A phenylalanine on a strand of the target, a WW domain-containing protein from Hyphomicrobiales, marks this site, which also takes in a largely hydrophobic helix and several glycine-rich loops.

Target sequence: MSGCAAALLVLSTIFPASLQGQSGAPVLRPNPADAINQPHKHAWDLFLAVNHPADLSQGRGIADPSKKIGDAGQVVWETWKLARTEVFLDPATKPETWETPPSNTAKIVDPPKSSVLVAELLKGKNGIGIQLDPGEPTNETRMNKPTFDFIRDNGLYSVEGQEEFMQAMLAAAQKMSFPLESIEVKASWRKFAVAEEKPEISGRYYTHRDENGVLWGLAALHILTKEVPNWFWTSFRQVDGPTPAFPQPDPVGRPAALNGTVWQNYELSGVESDFVDSMGRPNILSDPIIEGGFEHSSCISCHAHAAIRTKVDDVRDEMPFFFGVDGAGQGLTPIGPPGHDTSLPVADQTNMFVDANGDLQFFQQDFVFALRRANSRK

Starting minibinder, 68 residues: SKSIATLKVVSILYQKAKDPEKLDQGLDLAAEVVNSKTKEEAVKYFRQIAELLPDLKDDIMAVVEGYM

Predicted structure:
Amino acid sequence: MSGCAAALLVLSTIFPASLQGQSGAPVLRPNPADAINQPHKHAWDLFLAVNHPADLSQGRGIADPSKKIGDAGQVVWETWKLARTEVFLDPATKPETWETPPSNTAKIVDPPKSSVLVAELLKGKNGIGIQLDPGEPTNETRMNKPTFDFIRDNGLYSVEGQEEFMQAMLAAAQKMSFPLESIEVKASWRKFAVAEEKPEISGRYYTHRDENGVLWGLAALHILTKEVPNWFWTSFRQVDGPTPAFPQPDPVGRPAALNGTVWQNYELSGVESDFVDSMGRPNILSDPIIEGGFEHSSCISCHAHAAIRTKVDDVRDEMPFFFGVDGAGQGLTPIGPPGHDTSLPVADQTNMFVDANGDLQFFQQDFVFALRRANSRK
Amino acid sequence: SKSIATLKVVSILYQKAKDPEKLDQGLDLAAEVVNSKTKEEAVKYFRQIAELLPDLKDDIMAVVEGYM
Repeated sequence: MSGCAAALLVLSTIFPASLQGQSGAPVLRPNPADAINQPHKHAWDLFLAVNHPADLSQGRGIADPSKKIGDAGQVVWETWKLARTEVFLDPATKPETWETPPSNTAKIVDPPKSSVLVAELLKGKNGIGIQLDPGEPTNETRMNKPTFDFIRDNGLYSVEGQEEFMQAMLAAAQKMSFPLESIEVKASWRKFAVAEEKPEISGRYYTHRDENGVLWGLAALHILTKEVPNWFWTSFRQVDGPTPAFPQPDPVGRPAALNGTVWQNYELSGVESDFVDSMGRPNILSDPIIEGGFEHSSCISCHAHAAIRTKVDDVRDEMPFFFGVDGAGQGLTPIGPPGHDTSLPVADQTNMFVDANGDLQFFQQDFVFALRRANSRK
Repeated sequence: SKSIATLKVVSILYQKAKDPEKLDQGLDLAAEVVNSKTKEEAVKYFRQIAELLPDLKDDIMAVVEGYM
């Protein structure tokens, strides 16, 4: 019986680590090589991980290893810190720690992105304390622990905190750089009328029923990761929604693990990791719901305008951004710096942050456009 | 949607309005569009922007027509 019992192949040393140490829910960790070389596969890996059922008894951002994607319940990204209410609510008060449970059930609290951009463009116009009606909320922005801790620990939840951080970084000749593990998620939700609460309509969505009994379906999801210098950007959509104006082919396709789940009705609309493609053409990546009205743009080009003025005495400290209007005024062209060809997305950041003399005018905020949410303590 | 139409009109104003006072007035009217309660009210303010800036009227009304 020597070889077979001693086949030590059953020895714990061979099996235990591979069987026990590898089990459990998907792991969200940086993979710059896949983000660059296998970007569609990596996008789907991120999608599977963030949409895995959560184990809320273990705290925020914890996947339930006893469940599979598509099982009922809240998913991992929905347990992350909510930008509007848990990060940028009160500039005078340090946000609660990651471990602090949410104090309310707020979820779909953001207006459409076009409303946010209108408010930004009108900001200096309506003066301090004048509020614009942003319309009905349809969106949700959340960030994982590394992203949140960086904002919290560096005071980036207020205008003054961002200015202090900028001054310290400029004095040290350093740039703002979020942790490599940073992830932000943006979701857009479709509201269902009672008549639309049917298997062939609302039943094709990942859903949330709010405190008023209204049913919402996840219409679009952006997953944004810091694993490469200009971040890795992914756009997913529910397939019954509007057709994208600028779709990218997905050579990998939806994973078979999603078959038979509501996630089978979702598709990858595109990815990007740089301002330009391999032929030097400006990338286009947009969703017809999230980027409605400015689909001829890219995540990178808009987020590159996450920056603040190096001179702190100005009433308006955020970097202005620009849209052009194409041809017969049929659509918006990309955001860009002065002199940018508004018929194309921004191709690079050359001279974007300097004045005409080449002196630094804007301090970059590492593509984290959410930092514009911060208010002044005033 | 109102927000998409407003974003387009405000972008036209910033890109193409040459008179700073007219730009300022146009942006005031755009704020009224944002705060309007009905589509008819929003269209009325959009038309006032177009009348204010006749050189841009065709561009602005192309957006408004799609919103209507």

That residue is the target's Phe323. The binder's first helix lies against it and against the target helix running from Ser114 to Leu122, while the binder's second helix reaches target Lys125 and the loop around Leu132. Structures and outcomes here are computed rather than measured, with each effect on binding judged from a prediction of the interface.

## Mutant 1: T6I+K8L

In the binder's first helix, Thr6 rests on target Val118, while Lys8 touches Gly293 and Leu332 and hydrogen bonds to the Gln330 backbone. With both made hydrophobic, predicted affinity falls sharply. The binder can no longer be placed reliably, so there are no new contacts to read. Leucine cannot make lysine's side-chain hydrogen bond, but either substitution could be responsible. The starting design remains the baseline.

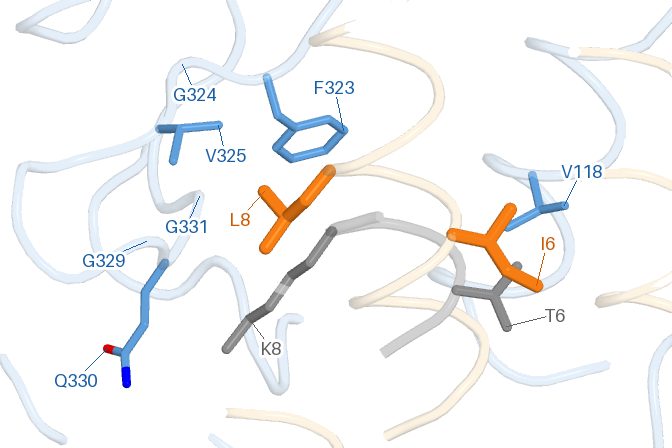
T6I+K8L near target Val118 and Gln330, with old side chains gray, new ones orange and target residues blue. Only one of the repeated predictions is pictured each time, with dashes for its possible hydrogen bonds; the text follows the consensus of the predictions, so the two can differ.

## Mutant 2: S3D

Binder Ser3 sits against target Ser114 and Ser115, hydrogen bonding to Ser114. The aspartate mutant is expected to be a much weaker binder and is dropped. Asp3 bonds to Ser115 instead and touches Val118, while binder Tyr14 and Leu27 lose their packing against target Leu121 and Leu122, respectively. The carboxylate may shift the binder along the target helix at the expense of hydrophobic contact.

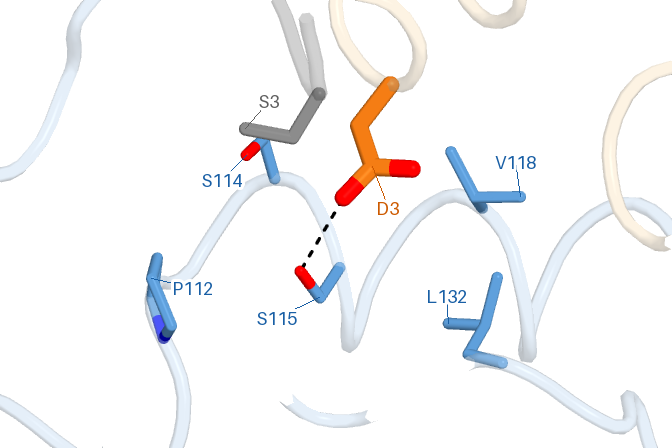
S3D beside target Ser114, Ser115 and Val118.

## Mutant 3: V63T

Val63, in the binder's fourth helix, only grazes target Gly329. Computed binding goes down with threonine, so valine stays. Thr63 has no consistent contact with the target, and the interface changes too little to explain the result. A polar group here might disturb the binder's own packing.

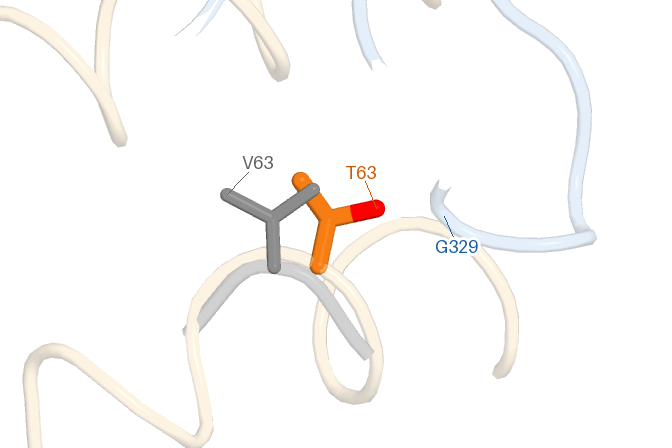
V63T and target Gly329.

## Mutant 4: S3T+N35K

Binder Ser3 hydrogen bonds to target Ser114, and Asn35, in the second helix, lies against target Leu132 and bonds to the Asp133 backbone. This pair ranks far lower than the baseline and is set aside. Thr3 still touches Ser114 and Ser115 but makes no hydrogen bond, and Lys35 merely brushes Ile130. Losing polar anchors on both helices is a plausible cause.

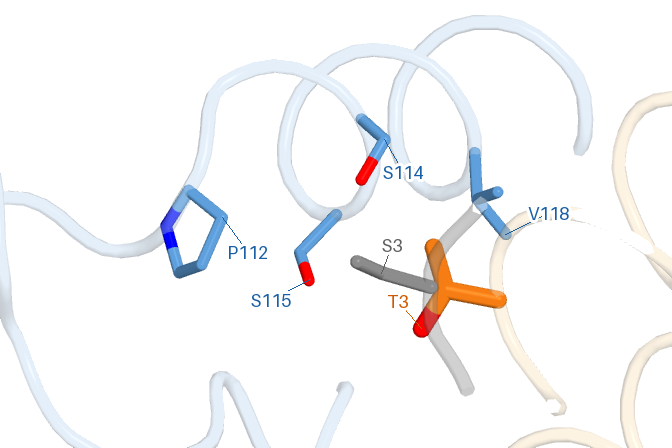
S3T, from S3T+N35K, with target Ser114, Ser115 and Val118.

## Mutant 5: S3T

Here only binder Ser3, the partner of target Ser114, is replaced. Predicted affinity falls, though less than with N35K added, and the baseline holds. Thr3 gives up the hydrogen bond without reaching any new target residue, and binder Ile4 leaves target Gly292. The branched side chain seems to offer nothing in return for those losses.

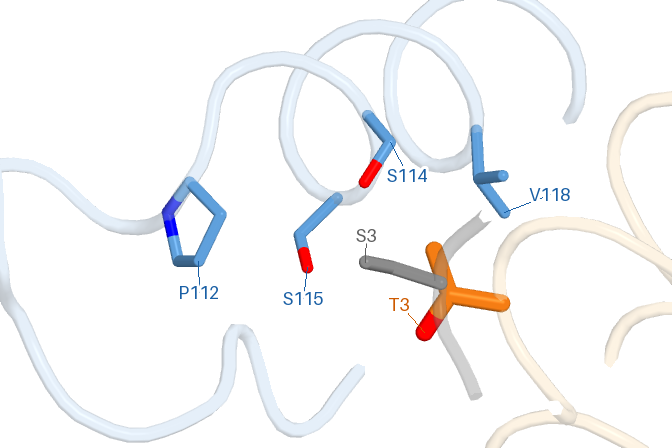
S3T among target Pro112, Ser114, Ser115 and Val118.

## Mutant 6: Q15N

Gln15, in the binder's first helix, touches target Gly324 and hydrogen bonds to the Val325 backbone. With asparagine, predicted affinity rises. Asn15 bonds to the Phe323 backbone instead and lies against Gly324 and Val325. The shorter amide probably meets this strand with better geometry and has less flexibility to lose. Q15N joins the baseline.

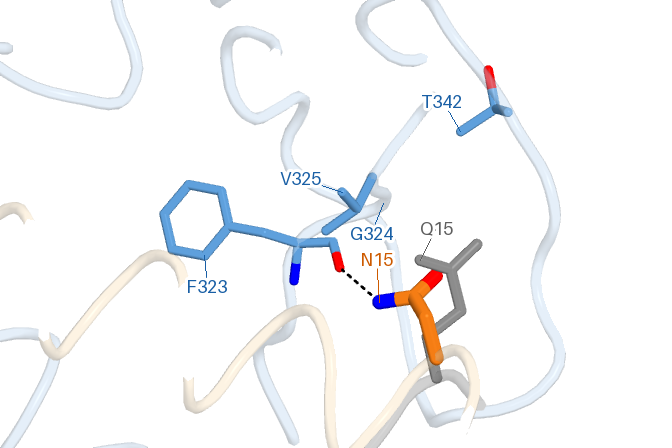
Q15N alongside target Phe323, Gly324 and Val325.

## Mutant 7: N35K

In the new baseline, binder Asn35 touches target Leu132 and hydrogen bonds to the backbones of Gln131 and Asp133. Lysine sends computed binding steeply down and is not kept. Lys35 only skims Ile130 and Gln131, and a new contact between binder Ala31 and target Ile130 does not compensate. A compact amide, able both to donate and to accept hydrogen bonds, likely suits this loop better than a long amine.

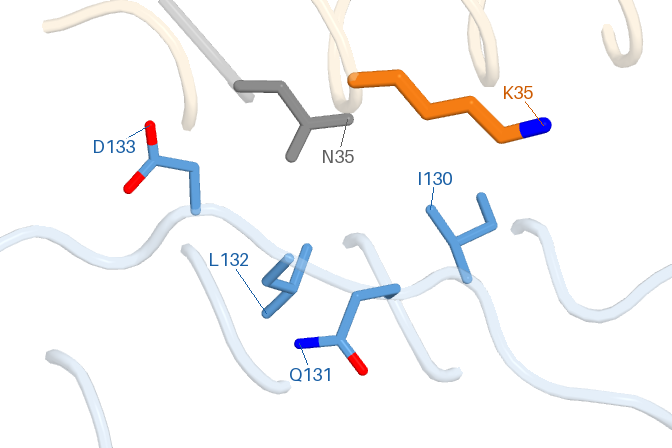
N35K at the target loop from Ile130 to Asp133.

## Mutant 8: S11F

Binder Ser11, one helical turn from Leu7, touches target Leu332. The phenylalanine mutant ranks far lower and is discarded. Phe11 contacts target Leu121 instead, and binder Leu7 loses target Phe323. The ring may be keeping its neighbour from settling into the site.

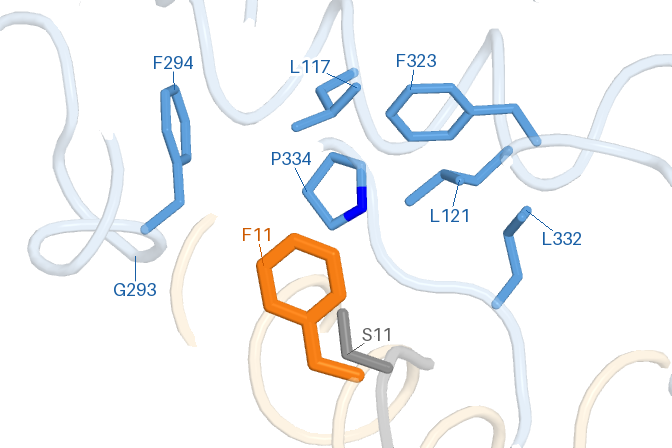
S11F with target Leu121, Phe294, Phe323 and Leu332.

## Mutant 9: S11A+L27K

Binder Ser11 meets target Leu332, while Leu27, in the second helix, leans on target Leu122 and Lys125. This mutant is expected to be a weaker binder, leaving the baseline unchanged. Ala11 makes only faint contact with Phe323, Val325 and Leu332. Lys27 keeps Leu122 and forms a salt bridge with target Glu318, but the bridge from binder Asp24 to target Lys125 disappears. The new charge pair apparently fails to cover the losses, though the two substitutions cannot be judged separately.

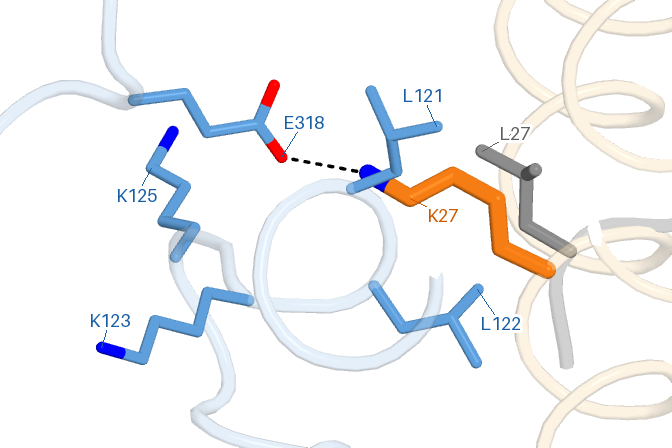
L27K, from S11A+L27K, near target Leu122, Lys125 and Glu318.

## Mutant 10: D24E+L27D

Binder Asp24 pairs with target Lys125, and Leu27 covers target Leu122 and Lys125. Predicted affinity falls a long way, and neither substitution is kept. No dependable bound arrangement emerges. Putting a carboxylate against hydrophobic Leu122 is a likely penalty, even with a lysine nearby, but D24E may also contribute.

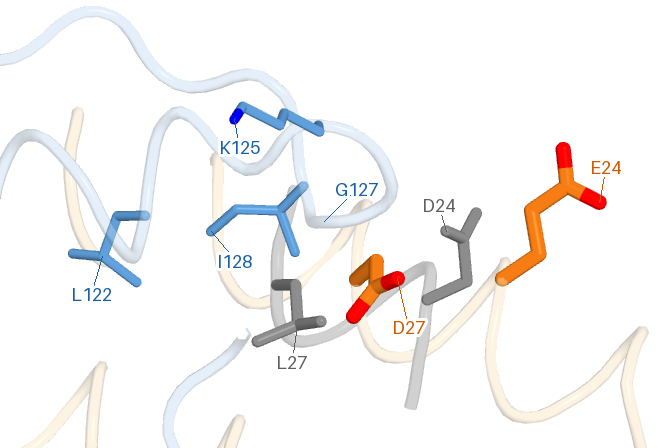
D24E+L27D with target Leu122 and Lys125.

## Mutant 11: L7I+S11M

Binder Leu7 nestles among target Ser114, Leu117, Val118, Phe294, Phe323 and Leu332, and Ser11 also touches Leu332. Computed binding goes down heavily, so the baseline stands. Ile7 reaches only Ser114, Val118 and Leu121, while Met11 meets Leu121, Phe322 and Phe323. Methionine's new contacts seem unable to replace the packing lost at position 7.

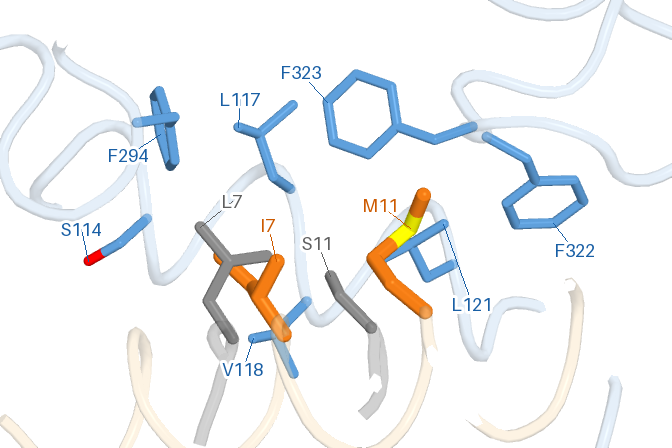
L7I+S11M among target Leu117, Leu121, Phe294, Phe322 and Phe323.

## Mutant 12: S11W

Tryptophan replaces binder Ser11, the small residue against target Leu332. The mutant ranks lower and is not carried forward. Trp11 reaches Phe322 and Thr342, while binder Leu7, Lys8 and Tyr14 lose target Phe323, Leu332 and Phe322, respectively. Both aromatic substitutions at position 11 separate Leu7 from Phe323, which suggests crowding. Tryptophan costs less than phenylalanine despite its size, perhaps because it finds another surface to rest on.

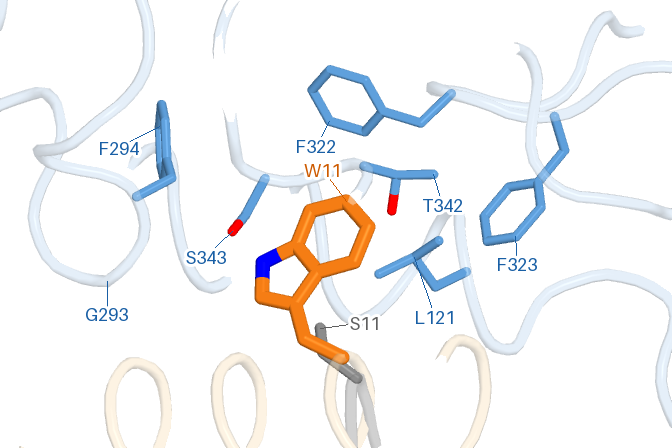
S11W near target Phe322, Phe323 and Thr342.

## Mutant 13: L7I

Binder Leu7, seated in the hydrophobic pocket around target Phe294 and Phe323, is now changed alone. A much weaker binder is expected, and leucine is retained. Ile7 keeps Ser114, Val118 and Leu332 and adds Leu121, but loses Leu117 and both phenylalanines. Since the two side chains are isomers, shape is the probable cause: isoleucine branches next to the backbone and seems to fill the far end of the pocket poorly.

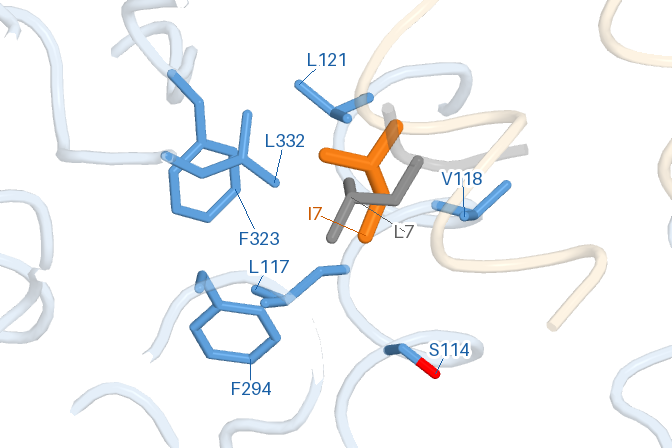
L7I with target Leu117, Val118, Phe294 and Phe323.

## Mutant 14: K37E+D59E

Lys37, in a binder loop, forms a salt bridge with target Asp133, whereas Asp59, in the fourth helix, has no lasting target contact. Predicted affinity falls steeply and the pair is rejected. Neither glutamate engages the target consistently. Reversing the charge beside Asp133 is the likelier cause, although this pair does not isolate it.

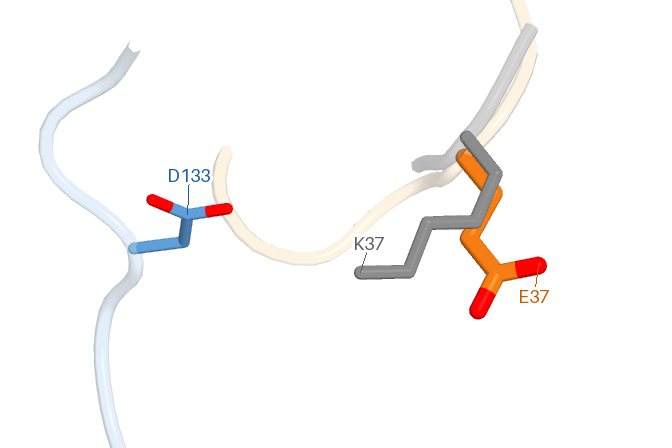
K37E, from K37E+D59E, and target Asp133.

## Mutant 15: S3F+I12T

Binder Ser3 touches target Ser114 and Ser115 and hydrogen bonds to the former, while Ile12 just brushes target Val325. Computed binding goes up, and both substitutions enter the baseline. Phe3 loses the hydrogen bond but stays against both serines and extends to Pro134 and Gly135. Binder Val34 gains target Asp133, and Thr12 remains in marginal contact with Val325. Ring packing against the proline loop plausibly outweighs the lost bond, but neither substitution is tested alone, so the credit belongs to the pair.

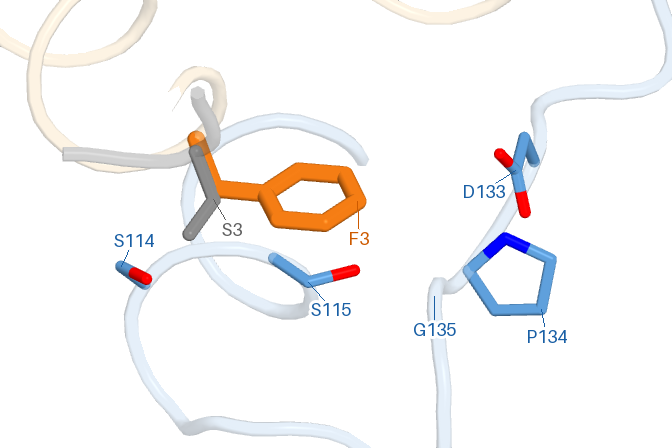
S3F, from S3F+I12T, with target Ser114, Ser115, Pro134 and Gly135.

## What the predictions favor

The best design overall is S3F+I12T+Q15N, which is expected to be a stronger binder than the start and has a confidently predicted interface.

Final sequence: SKFIATLKVVSTLYNKAKDPEKLDQGLDLAAEVVNSKTKEEAVKYFRQIAELLPDLKDDIMAVVEGYM

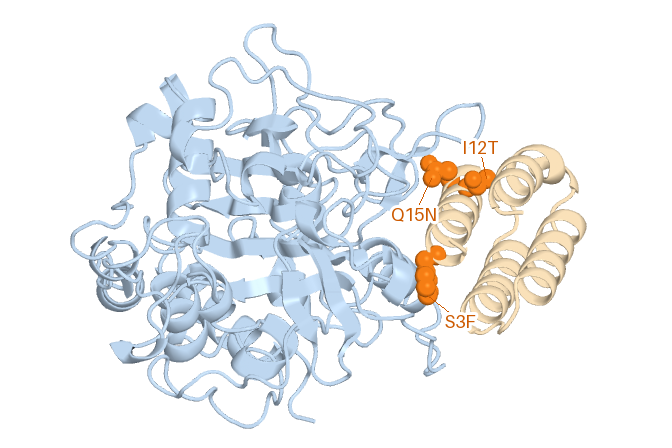
The final complex, with the target pale blue, the binder pale orange and the side chains of S3F+I12T+Q15N as orange spheres.

The predictions favor a first helix that places leucine at position 7 against target Leu117, Val118, Phe294, Phe323 and Leu332. Around it, binder Thr6, Val10, Tyr14 and Leu27 cover the target helix at Val118, Leu121 and Leu122, while binder Ile4 meets target Gly292 and Gly293 and Lys8 meets Leu332.

Where the target offers its backbone, short amides are preferred: binder Asn15 for Phe323, and Asn35 for Gln131 and Asp133. Serine fares best of the residues tried at binder position 11. Paired substitutions give more tentative support for Phe3 together with Thr12, a hydrophobic residue at 27, and a positive charge at 37 near target Asp133.

On the binder, the predictions argue against isoleucine at 7, aromatic rings at 11, aspartate or threonine at 3, lysine at 35 and threonine at 63. They also disfavor the hydrophobic pair T6I+K8L and the acidic pairs D24E+L27D and K37E+D59E.